Substitutions in a nanobody modelled against HisH from Ramlibacter

The target is HisH, the subunit of imidazole glycerol phosphate synthase that releases ammonia from glutamine during histidine biosynthesis. The site is a helical stretch bearing aromatic and charged side chains, together with the loops beside it. All structures and outcomes here are computed, so every statement about binding is a prediction with no measurement behind it.

Target sequence: MKVTVVNLGVNNIRSVIGALEHVGIDAAVASSPNELGPVCLIPGIGHFGFVTKLMERQGWIEALRTHVAQDKPLLGICLGMQLLFKESVEAPGAEGLGLLEGRVGNMADFPLAGERVPVTGWRRLESADAQVGGRNMYFNHSYGLAADHPQCLASYSYGNARVAAIVGRGRVMGLQFHPEKSGLAGLHLLKHCIEKISTGSPDV

Starting nanobody (VHH, 116 residues): EVKLVESGGGLVQPGGSLRLSCAASGSTFIFDQMGWYRQTPGKQRDLVADILSDGYASYGDSVKGRFTISRDNTKNTVYLQMNSLKPEDTAVYYCYGYKIGHPPYWGQGTQVTVSS

Modelled complex:
């Protein structure tokens, strides 16, 4: 299996590439939209408004929308998950890919019961998927979605909030956590998620 | 300490023009992105325009063709030329700047009022 990692030139993609290779996935790098392979991964940290503008300028928005319109798998990690949505409160008026429904919210507006923002550290996942539920993953994010989102596939608890950890529809999936920073369990979960969107649909 | 300071706001008649400026001070870097948001009472901030360090600009739908954003990287300053102003353009205009690896920086805002 080969996965193409989108390289926007503003993120360090080395950890994601290392994670893929560790689990036997052939990792390719696309530094322009014409280099996308059949299965794509958007890594990322950073600002929603800046990254969406950069992606628009470089032609990534149109190319990734076409990729998904052709029923090809796409996985987003952290900021890459948030880019799957049309909007984020981080940058009102900036437009993401719009491949999943909803608007990325500010964690500070969640019922946190005194917990801090950004959400940092290890959180236990809750999911109906036995290969996902009970795993501990590393999170570092200030924006996200509530677990009652209709496309939420896994969640975690933080204060009085339940927060989406995995979102998806069809062959599009997003991970709010960093599987590449979550130990062996994170690497295995990354492989599981890629296989799920590549060989079957989470939602047929 | 990095500070963004807006200037050039004020009162203008419909159809008039204003030029906003926003200068960054205390910075050892140029911003990767600069831009302008506006906010009216009781409403969320709207993106007016933004510009990357290489001059790539974009505009909100309501201001396309009337507003022009530009920047001078040697002065670390962003400008907004506002022409054909309408009463609907009345708002507080906020400058912002983004540097990779930093949280966003915001100015304090400048009032623009379009009224006869």
């Amino acid at each position: 299996m080969k996965v193409t990692v989108v390289n926007l030139g503003v993120n360090n993609i080395r950890s994601v590439i290392g994670a893929l290779e560790h689990v036997g996935i052939d990792a390719a790098v696309a530094s322009s939209p014409n280099e996308l392979g059949p299965v794509c991964l958007i890594p990322g940290i950073g600002h929603f408004g800046f990254v969406t503008k950069l992606m628009e300028r470089q032609g990534w928005i149109e190319a990734l929308r076409t990729h998904v319109a052709q029923d090809k798998p796409l996985l987003g990690i952290c900021l890459g998950m948030q880019l799957l949505f049309k909007e984020s409160v981080e940058a009102p008026g900036a437009e993401g890919l719009g491949l999943l429904e909803g608007r990325v919210g500010n964690m500070a507006d969640f019922p946190l019961a005194g917990e801090r923002v950004p959400v940092t550290g290890w959180r236990r996942l809750e999911s109906a998927d036995a290969q996902v539920g009970g795993r501990n993953m590393y999170f570092n994010h200030s924006y996200g979605l509530a677990a009652d989102h209709p496309q939420c596939l896994a969640s975690y608890s933080y204060g009085n909030a339940r927060v989406a950890a995995i979102v998806g529809r069809g062959r599009v999936m997003g991970l709010q956590f960093h599987p590449e920073k979550s130990g062996l369990a994170g690497l295995h979960l990354l492989k599981h998620c890629i296989e799920k969107i590549s060989t079957g649909s989470p939602d047929v | 300490e990095v500070k963004l300071v807006e200037s050039g706001g004020g009162l203008v008649q419909p159809g008039g023009s204003l030029r906003l400026s926003c200068a960054a001070s205390g910075s050892t870097f140029i911003f990767d992105q600069m831009g302008w948001y506006r906010q009216t009472p009781g409403k969320q901030r709207d993106l007016v325009a933004d510009i990357l360090s290489d001059g790539y600009a974009s505009y909100g739908d309501s201001v396309k063709g009337r507003f022009t954003i530009s920047r001078d990287n040697t002065k670390n300053t962003v400008y907004l030329q506002m022409n054909s102003l309408k009463p609907e353009d009345t708002a507080v205009y906020y400058c912002y700047g983004y540097k990779i690896g930093h949280p966003p920086y915001w100015g304090q805002g400048t009032q623009v009022t379009v009224s006869s």

Numbering is sequential along each chain and follows no antibody scheme. The target's helix presents G49, F50, K53, L54, E56 and R57, and its loops contribute V10, G46, H47 and A91 to A94. The nanobody meets this surface with its CDR loops and part of its framework. Every substitution is in the nanobody, and each variant is made from and compared with the running best, initially the starting design.

Y98P+I100S changes CDR3, where Y98 lies against target H47 and F50, and I100 against target V10 and F50. The modelled interface deteriorates sharply, and no reliable pose emerges. Removing an aromatic ring and a hydrophobic branch probably uncovers F50, and proline may also distort the backbone, but the effects of the two substitutions cannot be separated.

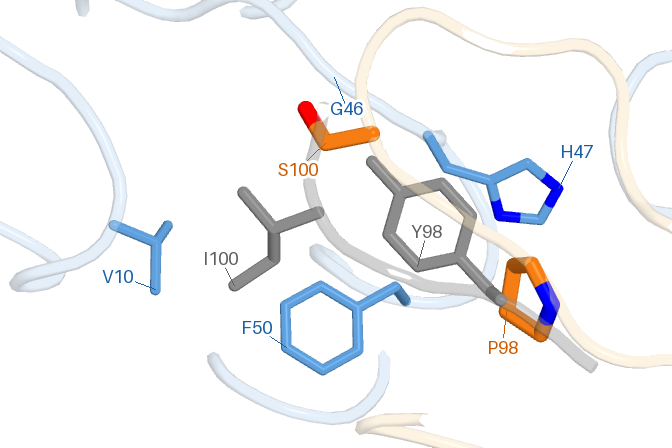
Y98P+I100S laid onto the earlier pose near target V10, G46, H47 and F50, with old side chains gray, new ones orange and target residues blue. The close-ups each come from a single predicted structure, whose polar contacts are dashed; the text goes by what most predictions agree on, which may be fewer bonds.

T28I replaces a CDR1 threonine that has no stable contact with the target. It is predicted to be harmless, but brings no clear gain and is not kept. The isoleucine also stays clear of the target, so its extra hydrophobic surface presumably has nothing to cover.

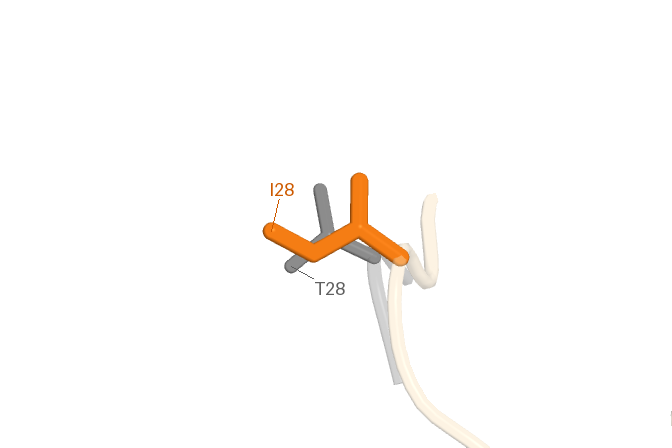
T28I, with no target residue close enough to be drawn.

S53I+P104V alters CDR2 S53, which makes no lasting target contact, and CDR3 P104, which only grazes target H47. The pair is predicted to boost binding and becomes the running best. V104 now rests against H47, while I53 remains out of contact. A better fit of the branched valine to the histidine ring is a plausible reason, although an indirect contribution from I53 cannot be excluded.

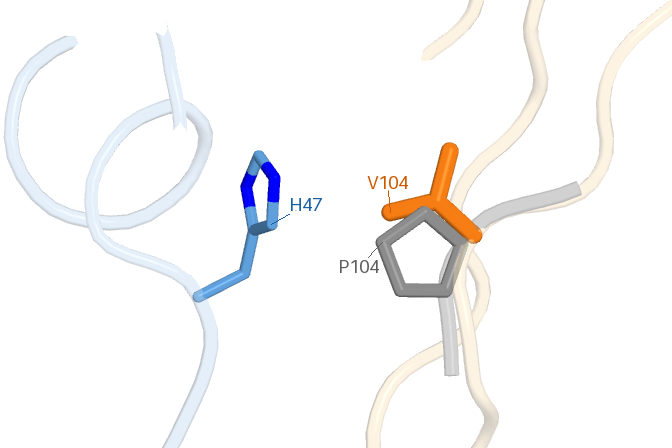
P104V beside target H47.

Y56R exchanges the CDR2 tyrosine that lies along target K53 and R57. It is predicted to be very harmful, and the model cannot place the nanobody with confidence. An aromatic ring suits the long carbon stems and cationic tips of lysine and arginine, whereas another positive charge is likely to repel them.

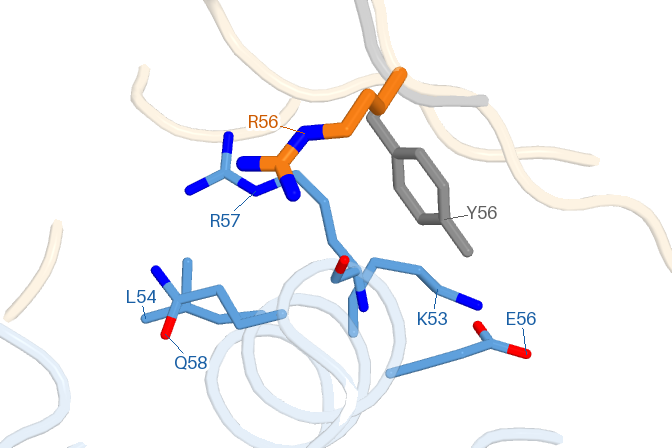
Y56R laid onto the earlier pose near target K53, L54, E56, R57 and Q58.

Y98F removes only the hydroxyl from the CDR3 ring that touches target H47 and F50. The modelled interface deteriorates markedly. F98 still touches the same residues, so the contacts do not explain the loss. The hydroxyl may serve a polar or structural role that is not evident in them.

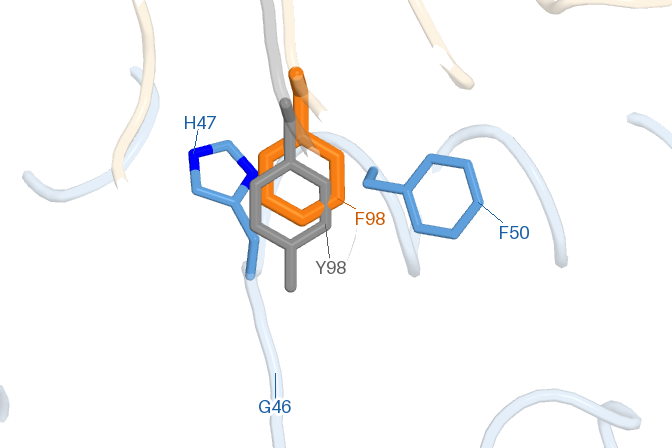
Y98F beside target G46, H47 and F50.

Y56S puts a small polar residue in place of the ring that covers target K53 and R57. This is predicted to diminish binding greatly, and no dependable pose is found. Since serine is uncharged, repulsion cannot account for both losses at this position, and the missing aromatic surface is the likely common cause.

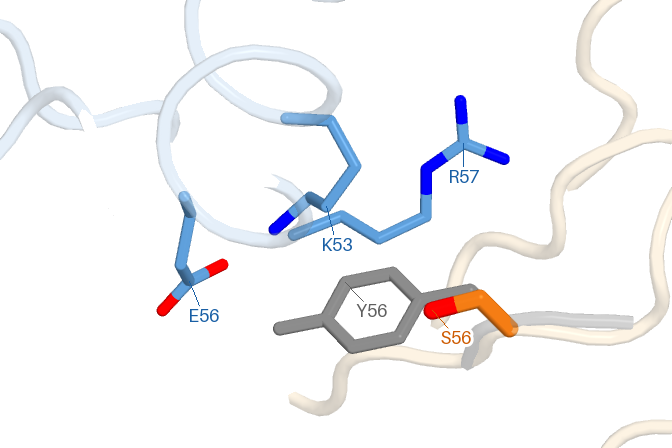
Y56S laid onto the earlier pose near target K53, E56 and R57.

D50Q replaces the CDR2 aspartate that sits against target K53 and forms a salt bridge with it. A large deterioration of the modelled interface follows. Q50 still touches the lysine, but the salt bridge is gone, which suggests that a neutral polar group is a poor stand-in for the negative charge.

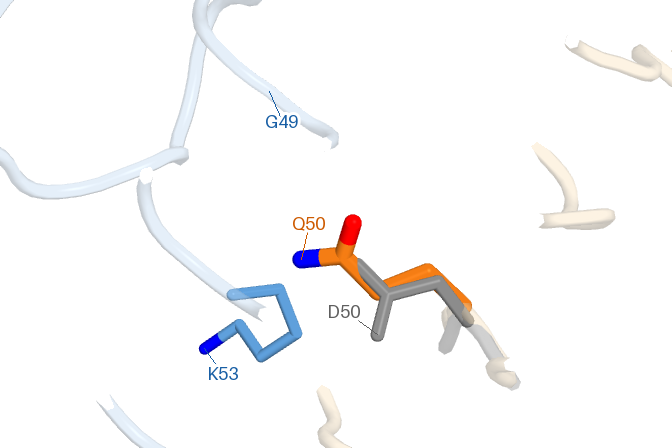
D50Q beside target G49 and K53.

D32Y+Y98W enlarges CDR1 D32, which touches target F50, and CDR3 Y98, which touches target H47 and F50. The combination is predicted to be strongly harmful and leaves the pose uncertain. The larger rings may crowd the space around F50, though neither substitution can be blamed individually.

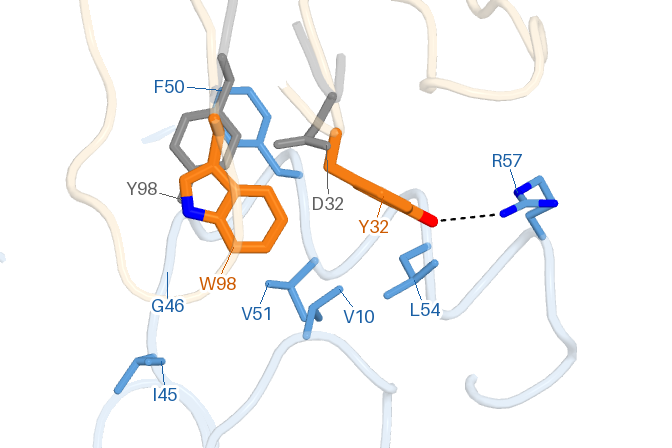
D32Y+Y98W with target V10, I45, G46, F50, V51, L54 and R57.

D50W+Y56F acts on CDR2, where D50 pairs with target K53 and Y56 lies over target K53 and R57. The modelled interface deteriorates severely, with no trustworthy placement of the nanobody. Tryptophan cannot form the salt bridge and adds considerable bulk, which could be enough to explain the result. Whether phenylalanine alone would serve at position 56 remains open.

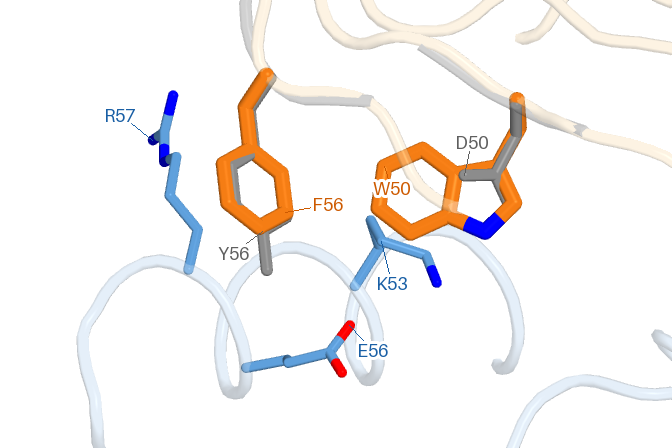
D50W+Y56F laid onto the earlier pose near target K53, E56 and R57.

D54Q neutralizes the CDR2 aspartate that forms a salt bridge with target R57. Predicted binding diminishes steeply, and the complex has no well-defined pose. Glutamine is longer and lacks the charge that complements arginine, so this ion pair probably helps anchor the loop to the helix.

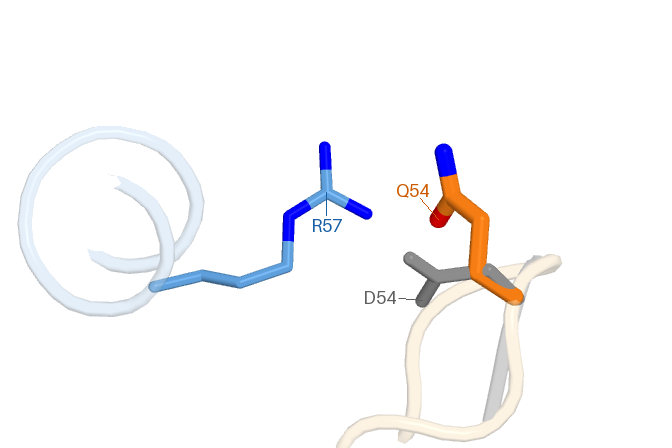
D54Q laid onto the earlier pose near target R57.

D50R+Y98I changes both the acidic partner of target K53 and the ring that meets target H47 and F50. The variant is predicted to be highly harmful, and no convincing pose results. Arginine would put a like charge next to the lysine, and isoleucine lacks the tyrosine's flat face and hydroxyl. Either could be responsible.

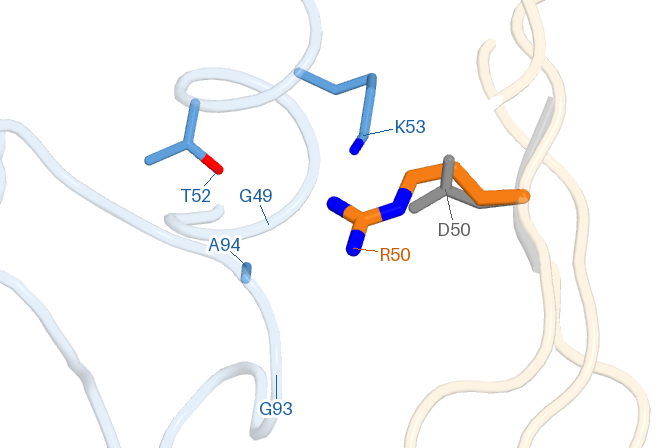
D50R, from D50R+Y98I, laid onto the earlier pose near target G49, T52, K53, G93 and A94.

A57T modifies a CDR2 alanine with no persistent target contact. The modelled interface is about as good as before, and the running best stays. T57 makes no steady contact either, but its neighbours change: Y56 no longer touches target K53, and S58 loses its hydrogen bond to that lysine. These particular contacts may therefore be dispensable, or their loss may be offset elsewhere.

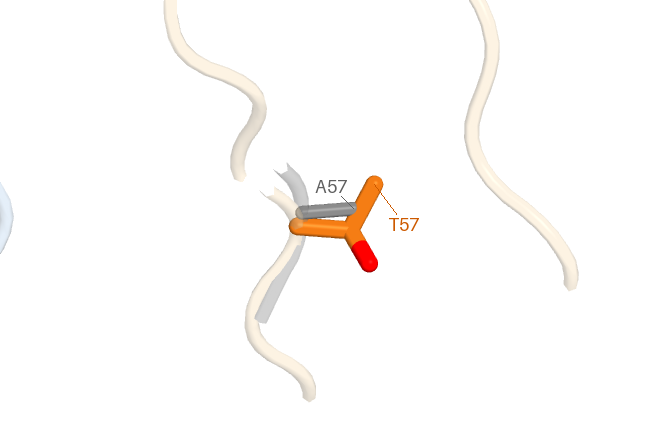
A57T, with no target residue near enough to be shown.

S58W+Y98F replaces the CDR2 serine that hydrogen-bonds to target K53, along with the tyrosine beside target H47 and F50. The pair is predicted to diminish binding substantially, and the pose becomes unreliable. Y98F alone already causes a large predicted loss, so little can be concluded about W58 except that it fails to compensate.

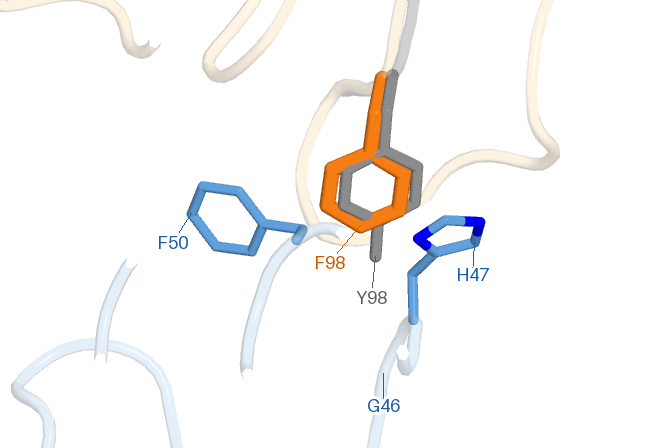
Y98F, from S58W+Y98F, beside target G46, H47 and F50.

Y98S shrinks the side chain that contacts target H47 and F50 to a short alcohol. The modelled interface deteriorates badly, and the nanobody cannot be positioned with any certainty. Neither a hydroxyl without the ring nor the ring without its hydroxyl is sufficient, so the position appears to need the whole tyrosine.

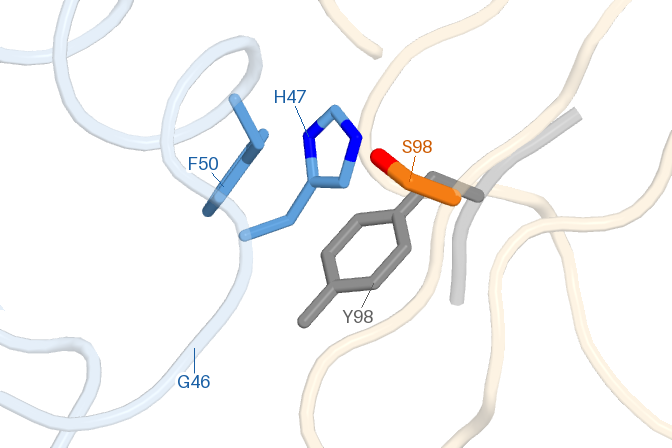
Y98S beside target G46, H47 and F50.

Y56W swaps the tyrosine over target K53 and R57 for a larger aromatic residue. The modelled interface improves, and the variant becomes the running best. W56 keeps those contacts and also reaches target E56, while in CDR1 Q33 gains a hydrogen bond to the backbone of target G49. The broader indole probably covers more of the long helix side chains, in keeping with the poor results for arginine and serine here.

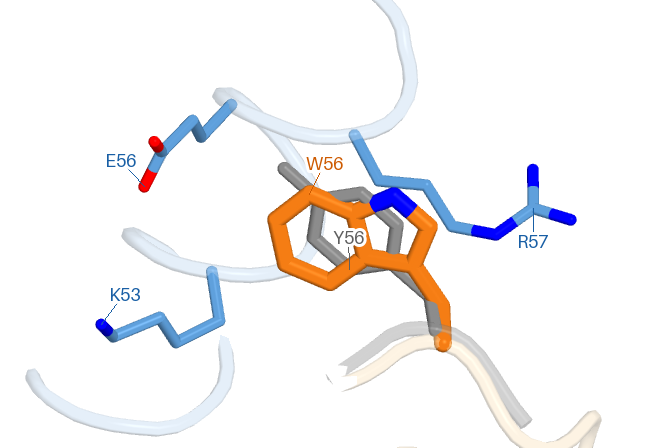
Y56W beside target K53, E56 and R57.

Q33Y replaces the CDR1 glutamine that touches target F50 and now hydrogen-bonds to the backbone of target G49. It is predicted to be helpful and is carried forward. The hydrogen bond disappears, but Y33 lies against target H47, G49, F50 and K53. Glycine has no side chain and probably leaves room for a ring on the helix surface, where wider contact seems to outweigh the lost bond.

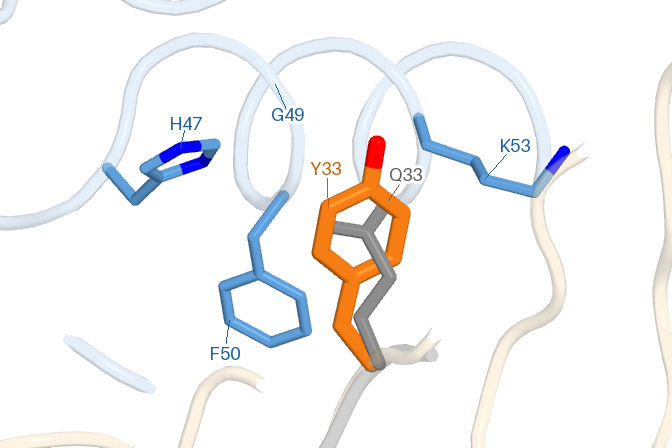
Q33Y beside target H47, G49, F50 and K53.

The best design overall carries Q33Y+S53I+Y56W+P104V. Its modelled interface is greatly improved over the start and is predicted with confidence.

Final nanobody: EVKLVESGGGLVQPGGSLRLSCAASGSTFIFDYMGWYRQTPGKQRDLVADILIDGWASYGDSVKGRFTISRDNTKNTVYLQMNSLKPEDTAVYYCYGYKIGHPVYWGQGTQVTVSS

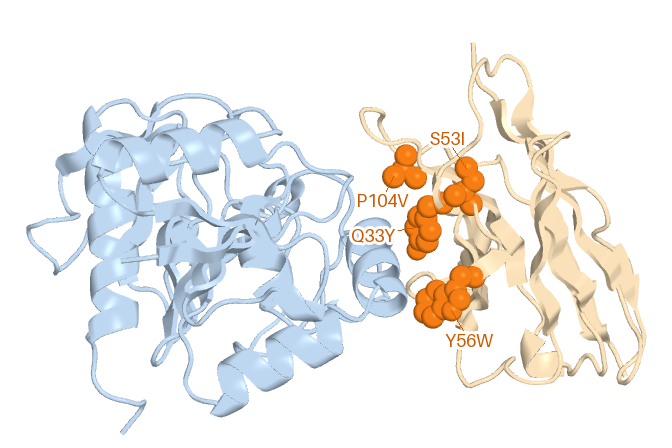
The whole final complex, with the target pale blue, the nanobody pale orange and side chains that differ from the start as orange spheres.

The predictions favor a binder that meets the basic residues of the target helix with both negative charge and aromatic surface. Nanobody D50 pairs with target K53 and D54 with target R57, and glutamine serves poorly at either position. Position 56 prefers a broad ring across target K53, E56 and R57, with tryptophan ahead of tyrosine. Around target H47, G49 and F50, the model favors tyrosine at both 33 and 98. Valine at 104 adds contact with H47, although its predicted benefit is seen only together with I53.

Other nanobody residues complete the interface without having been varied alone. D32, L52 and I100 flank target F50, and S58 hydrogen-bonds to target K53. In the framework, Y37 hydrogen-bonds to the backbone of target P92 and L47 lies against target G93. The predictions argue against removing either acidic anchor, placing a basic or small residue at 56, or replacing Y98, even with phenylalanine. The single substitutions tried away from the contact surface, at nanobody positions 28 and 57, offer no predicted gain.